Mutating a minibinder against an Acidobacteriota anti-sigma factor antagonist

The starting design was a helical minibinder of 69 residues, with its first and third helices laid against an anti-sigma factor antagonist from Acidobacteriota (the target sequence may be just one domain of that protein). All structures and outcomes here came from model predictions, and none from experiment.

Target: MLLTIHPKEVQDVVVLELSGKIVAGQEADSVRSQIRDLLATGHKKIFLNMREVTRVDSTGIGMLVESAIFTAKQGGHLKLVNVPRLVQSILLTHRLLQAFEIYPSEEEALASLAKKAAEPAA

Starting binder: SARSRREREELLDQLERLLADFLESGDEEVLVERAEQALRLAEETDDEEDREFFAVSYHVLRAMVRAAR

Structure prediction before any mutation:
């Protein structure tokens, strides 16, 4: 398989670190299945960290769109992080940016969730 | 070609509106029609770049249908 998916938890977010190629076959299917499994088990905040993604084909793009829509319909949040410029270009060219929340880093994606700060301790 | 560029832009305009509407309402009937259009455009072209473009549109539209179900 040309793709590795490494899950990690940061706060109440599951980050899927993707490495390799998101292409038709087991690769795209495994990303889709992991996202659906996370949602089915109650994990509503999912980041896809794409820093090590080297290729996405049309099936992979379709899977990402499908997953974003499915996550939203389940009341969750799917955010793309460290999206390679080639992938960003494909999303822009096909006017798909509105389907995604995209951040240049995990830290910025986490910050986007911290809109309501905890009460001050002082 | 000029015809191909026009067809890309028209499909893109439709896709953009359908995606926005779908995220809000989930009407899949038009999605199926547009997916079939994208597939026909991909099959009709001899240009590999155009074929890949329409294939992305097709797979995205089909993905939206699958997400609705």
């Amino acid at each position: 398989m040309l793709l590795t998916i490494h899950p990690k938890e940061v706060q109440d977010v599951v980050v899927l670190e993707l490495s390799g190629k998101i292409v038709a076959g087991q690769e795209a299917d495994s990303v889709r299945s992991q996202i659906r499994d996370l949602l089915a088990t109650g994990h509503k905040k999912i980041f896809l960290n794409m820093r090590e993604v080297t290729r996405v084909d049309s099936t992979g793009i379709g899977m990402l769109v499908e997953s974003a829509i499915f996550t939203a319909k389940q009341g969750g949040h799917l955010k793309l992080v460290n999206v390679p410029r080639l992938v960003q270009s494909i999303l822009l060219t096909h006017r798909l940016l509105q389907a995604f929340e995209i951040y240049p880093s995990e830290e910025e994606a986490l910050a986007s969730l911290a809109k309501k700060a905890a009460e001050p301790a002082a | 070609s000029a015809r191909s560029r026009r067809e890309r832009e028209e499909l893109l305009d439709q896709l953009e509106r359908l995606l926005a509407d779908f995220l809000e309402s989930g009407d899949e009937e038009v999605l199926v029609e547009r997916a079939e259009q994208a597939l026909r455009l991909a099959e009709e072209t001899d240009d590999e770049e155009d074929r890949e473009f329409f294939a992305v549109s097709y797979h995205v539209l089909r993905a939206m249908v699958r997400a609705a179900r």

On the binder's first helix, E9, D13 and E16 formed salt bridges with target R95. Binder L12 rested on target H94 and R95, L19 on L96, Q98 and A99, and F22 on I69. The third helix ran from F53, beside target T93 and H94, along the target helix bearing S58, G62, V65, E66 and I69. Near its end, binder R66 paired with target E66, and the backbone of binder A67 hydrogen-bonded to target K73. Each step mutated the running best and was compared with it.

Step 1. F22I was predicted to be beneficial. Isoleucine at this first-helix position packed against target I69, as phenylalanine had. Binder A67 gained contact with target E66 and lost its backbone hydrogen bond to K73. A compact aliphatic side chain may have fitted against I69 more easily than a ring, though the contacts did not clearly explain the gain. The mutation was carried forward.

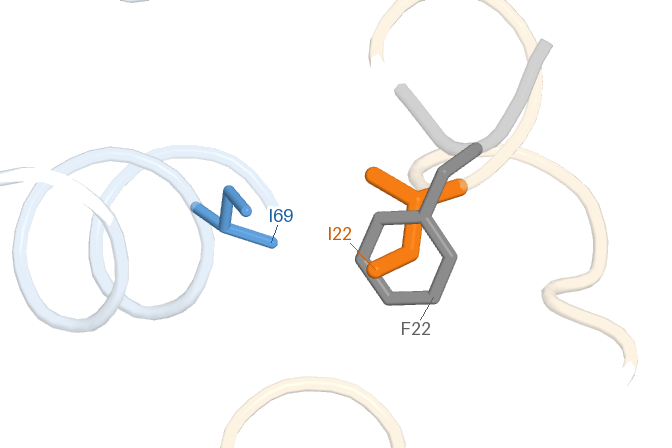
F22I beside target I69, with the old side chain in gray, the new one in orange and target residues in blue. Each close-up shows one of several predicted models, with close polar atoms joined by dashes; the discussion ignores those that don't recur across predictions.

Step 2. A63M was predicted to be strongly deleterious. The alanine, on the third helix, had sat against target G62 and E66, and with methionine the model could no longer place the binder with confidence. Glycine has no side chain, so a partner helix can approach very closely there, and a long methionine probably had no room. The running best kept its alanine.

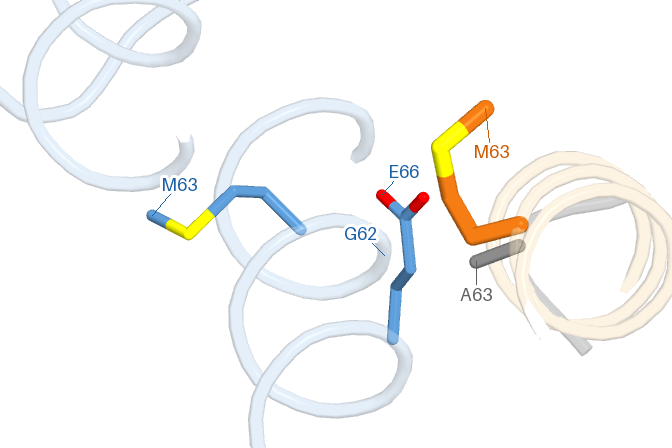
Binder mutation A63M with the target's G62, M63 and E66.

Step 3. A68D came out as deleterious in the prediction and was dropped. Alanine, at the end of the third helix, had only grazed target K73, whereas aspartate formed a salt bridge with it. Farther along the interface, binder F53 lost its packing on target T93. An exposed salt bridge often earns little because both charges are already well hydrated, and aspartate is unfavorable at a helix's C-terminal end, so the costs may have outweighed the new pairing.

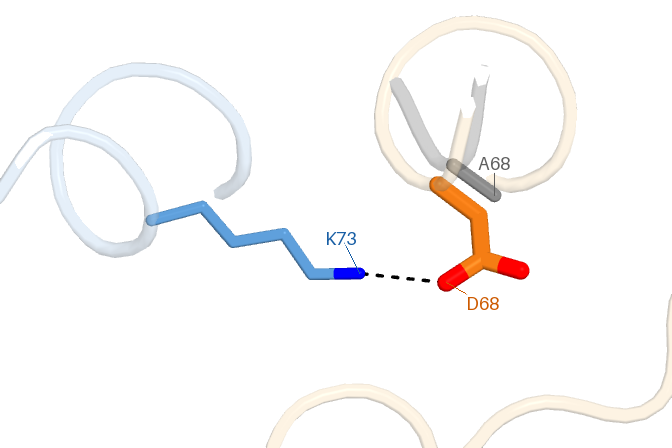
A68D next to target K73.

Step 4. V56T was predicted to be beneficial and joined the running best. In the preceding design, this third-helix valine had packed on target S58 and H94. Threonine kept both and also touched I61, while the backbone hydrogen bond from binder A67 to target K73 returned. Threonine has nearly valine's shape with a hydroxyl in place of one methyl, which plausibly suited a partly polar site, although no hydrogen bond from that hydroxyl to the target was seen.

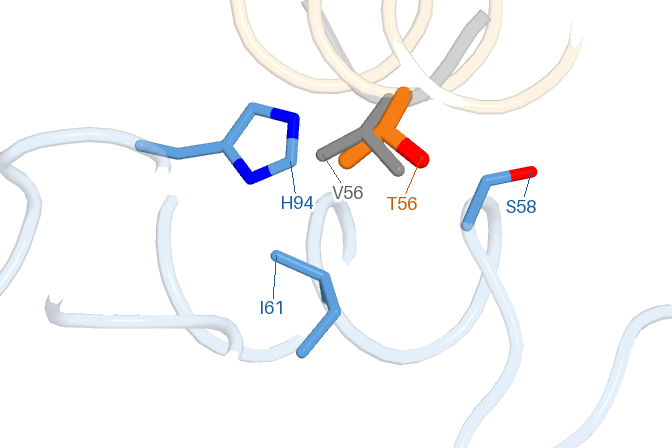
V56T among target S58, I61 and H94.

Step 5. For F53W, the predicted effect was deleterious. Phenylalanine on the third helix had packed on target T93 and H94, with a backbone hydrogen bond to H94. Tryptophan preserved the interactions with H94 but lost T93. The larger ring system perhaps could not settle against both residues, and phenylalanine stayed.

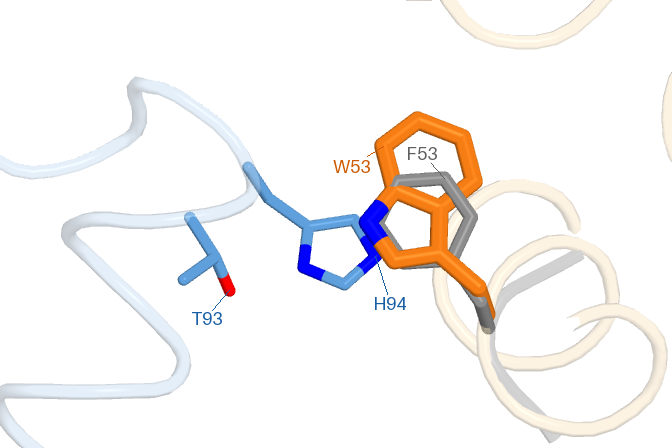
F53W alongside target T93 and H94.

Step 6. S57Q and A68L, made together, were predicted to be strongly beneficial. Both lay on the third helix, where serine had scarcely reached target H94 and alanine had only brushed K73. The longer glutamine hydrogen-bonded to H94, and L68 hydrogen-bonded to K73 through its backbone. Binder M64 gained packing on target I69, while F53 gave up its backbone bond to H94. Glutamine's reach and leucine's ease in a helix could each have helped, but neither mutation was tested alone, so the credit belonged to the pair. Both were kept.

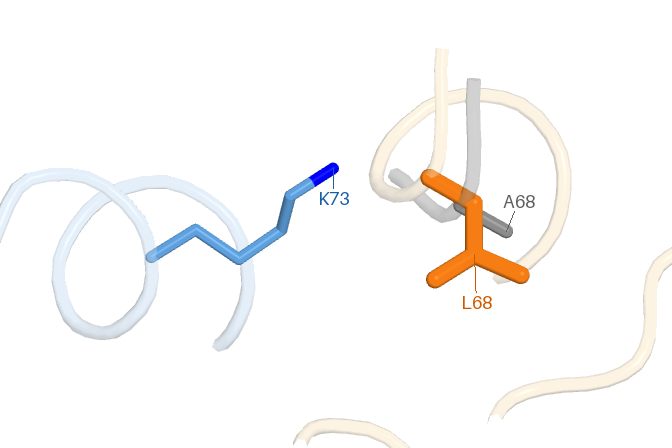
A68L near target K73.

Step 7. L12W and L15N, both on the first helix, were together predicted to be strongly deleterious. L12 had packed on target H94 and R95. Tryptophan kept R95 but traded H94 for T93, packing on it and hydrogen-bonding to its backbone. L15 had packed on target L96, whereas asparagine merely skimmed R95. Binder L19 shifted from target Q98 to I69, and binder L23 lost target A72. The third helix gained contacts, T56 with target I61 and H59 with target T59, to no avail. Added bulk and the loss of a hydrophobic side chain may have unseated the first helix, but the blame could not be divided. Neither mutation was kept.

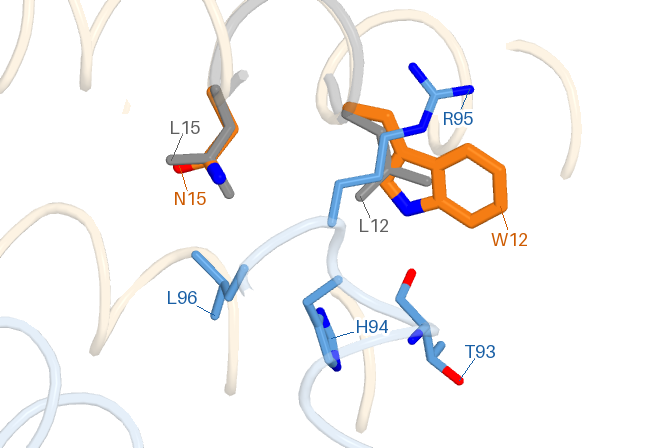
L12W and L15N facing target T93, H94, R95 and L96.

Step 8. A63G was predicted to be beneficial, and it entered the running best. Alanine had packed on target G62, while glycine made only glancing contact with G62 and E66. Its neighbors engaged more: binder T56 with target I61, H59 with T59, and A67 with F70, although binder L15 loosened from target L96. Glycine usually costs a helix some stability, but removing the methyl probably let the two helices nestle closer, which also fitted the methionine result.

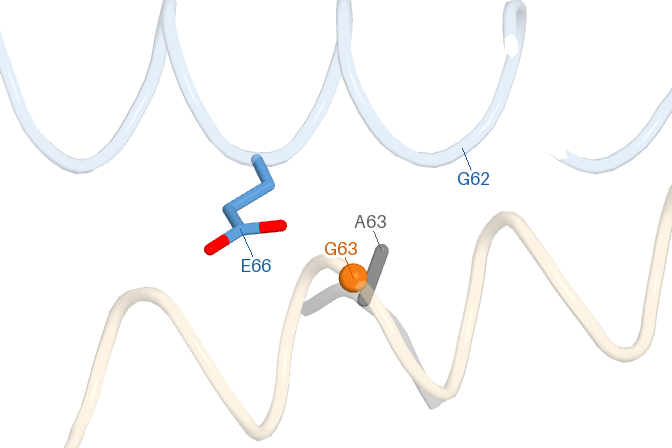
A63G opposite target G62 and E66.

Step 9. E33R was predicted to be neutral and was not retained. Neither residue at this second-helix position made lasting contact with the target, which likely explained why even a charge reversal went unnoticed.

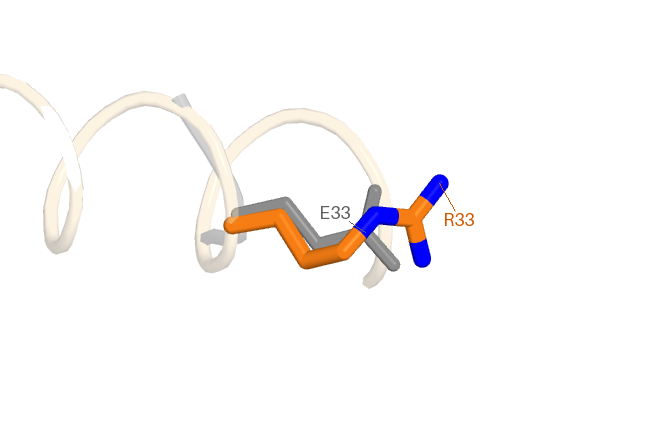
E33R, with no target residue close enough to be drawn.

Step 10. The prediction for R3E was also neutral. This position near the start of the first helix stayed clear of the target with either charge, and the running best kept its arginine.

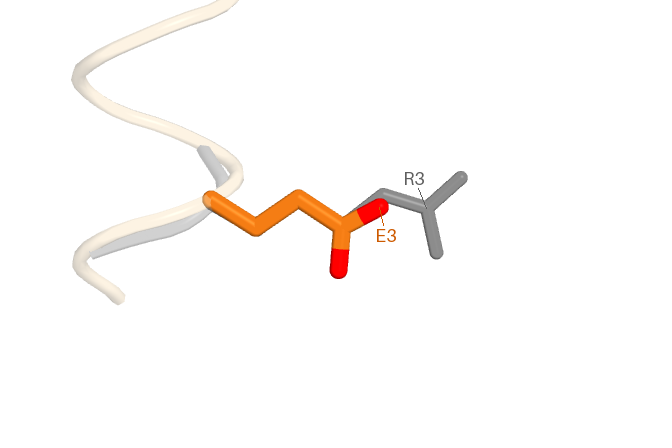
R3E, with no target residue near enough to show.

Step 11. Q37K was predicted to make no real difference. Glutamine on the second helix had no consistent partner on the target, and lysine's positive charge found none either. The mutation was set aside.

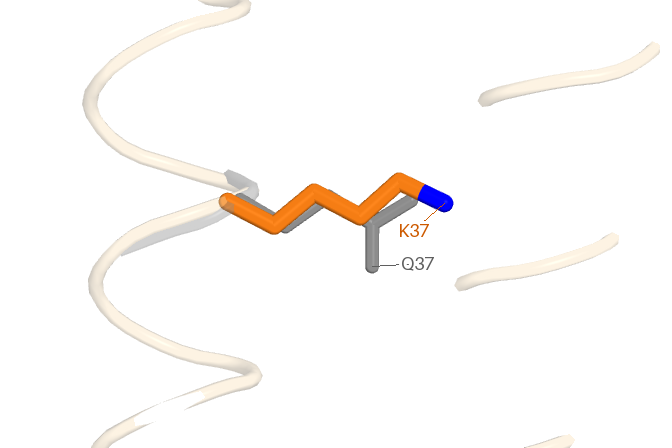
Q37K, with no target residue within drawing range.

Step 12. A55G was predicted to be neutral, so the alanine remained. Both residues only grazed target S58 from the third helix, and the neighboring binder T56 lost its packing on target I61. Unlike at position 63, there was apparently no crowding for a glycine to relieve.

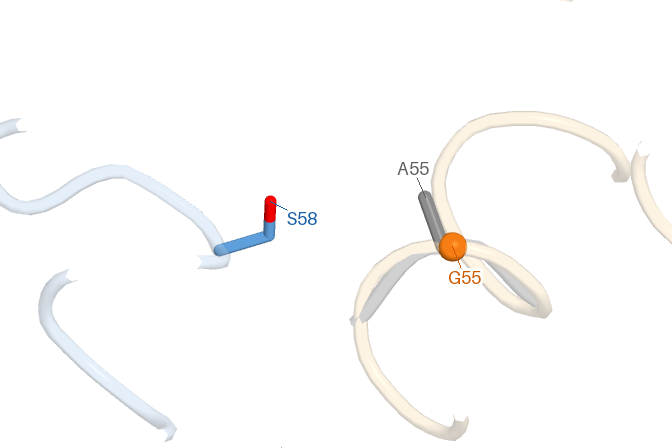
A55G beside target S58.

Step 13. R69Q had a neutral predicted effect and was not adopted. Neither version of the binder's last residue held on to the target. The backbone hydrogen bond from binder A67 to target K73 disappeared, suggesting that this bond alone counted for little.

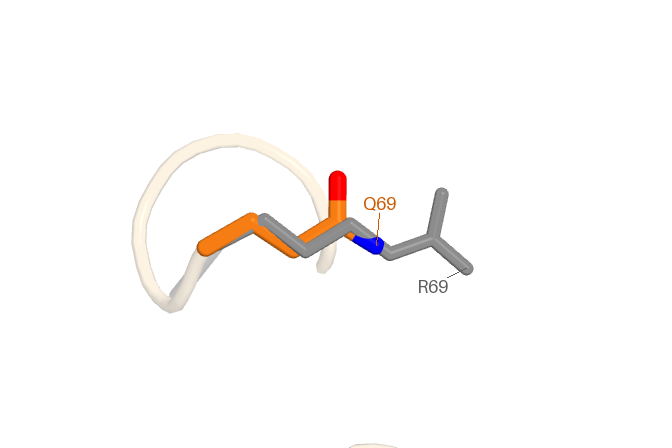
R69Q, with no target residue close enough to appear.

Step 14. With S25N, the prediction was again neutral. The exchange of small polar residues lay in the loop after the first helix, where neither engaged the target, and serine was retained.

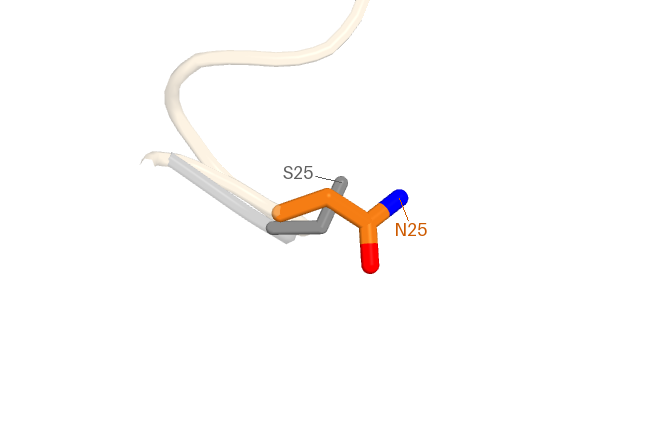
S25N, with no target residue near enough to be included.

Step 15. L15Y was predicted to be strongly deleterious and was discarded. By now this leucine only lightly touched target H94 and L96. Tyrosine packed on L96, and binder M64 gained target V65, but along the first helix E16 lost its packing on target R95, L19 on Q98, and I22 on I69. The large ring may have wedged that helix away from the target. Together with step 7, this hinted that position 15 suited a medium-sized hydrophobic side chain.

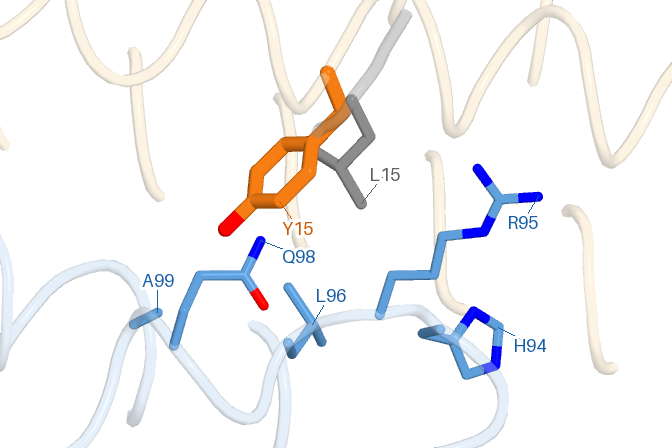
L15Y near target H94, R95, L96, Q98 and A99.

Step 16. G63K was predicted to be strongly deleterious, and the glycine stayed. Lysine packed on target G62 and E66, which glycine had only grazed, but formed no salt bridge with the glutamate. Binder T56 lost target I61, and binder A67 lost target F70, both contacts gained in step 8. Like methionine, lysine was probably too large for the space between the helices.

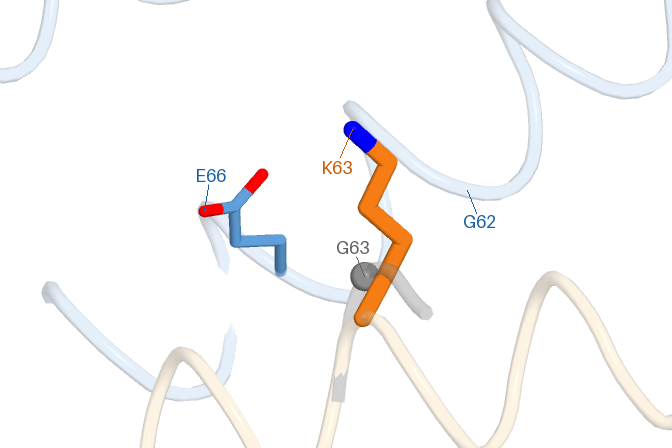
G63K against target G62 and E66.

The best design overall was the one from step 8, carrying F22I, V56T, S57Q, A63G and A68L. It was predicted to be far better than the start, with a confidently modelled interface.

Final binder: SARSRREREELLDQLERLLADILESGDEEVLVERAEQALRLAEETDDEEDREFFATQYHVLRGMVRALR

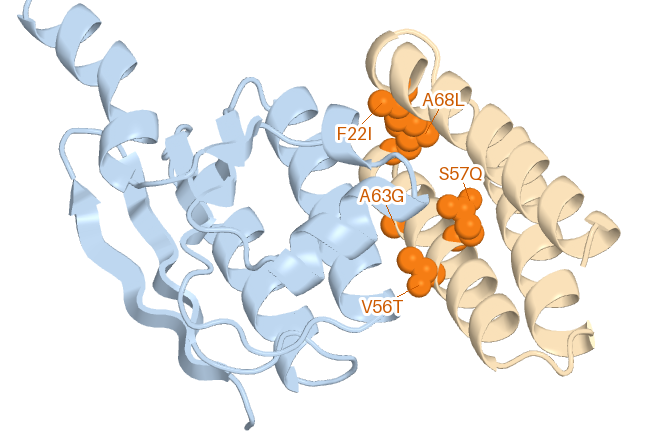
The final complex, with the target in pale blue, the binder in pale orange and the side chains that differ from the start as orange spheres.

For this target, the predictions favored a third helix lying close over target G62, with glycine at binder position 63. Around target H94, they favored phenylalanine over tryptophan at 53, threonine over valine at 56, and glutamine at 57 when paired with leucine at 68, whose backbone bonded to target K73. The target's hydrophobic patch of V65, I69 and L96 was met by nonpolar binder I22, V60 and M64, with isoleucine preferred to phenylalanine at 22. Binder L19 rested on target Q98, and L23 on A72 and K73.

On the charged side, binder D13 and E16 paired with target R95, and binder R66 paired with target E66 despite lying near the like-charged target R32. These pairings were never mutated, so their individual worth remained unknown.

The predictions argued against long side chains at 63, aspartate at 68, and giving up the leucines at 12 and 15, whether through tyrosine at 15 or the tryptophan and asparagine pair. Mutations away from the interface changed little. Above all, the predictions favored side chains sized to let both helices stay seated, since a new local contact did not pay when packing elsewhere was lost.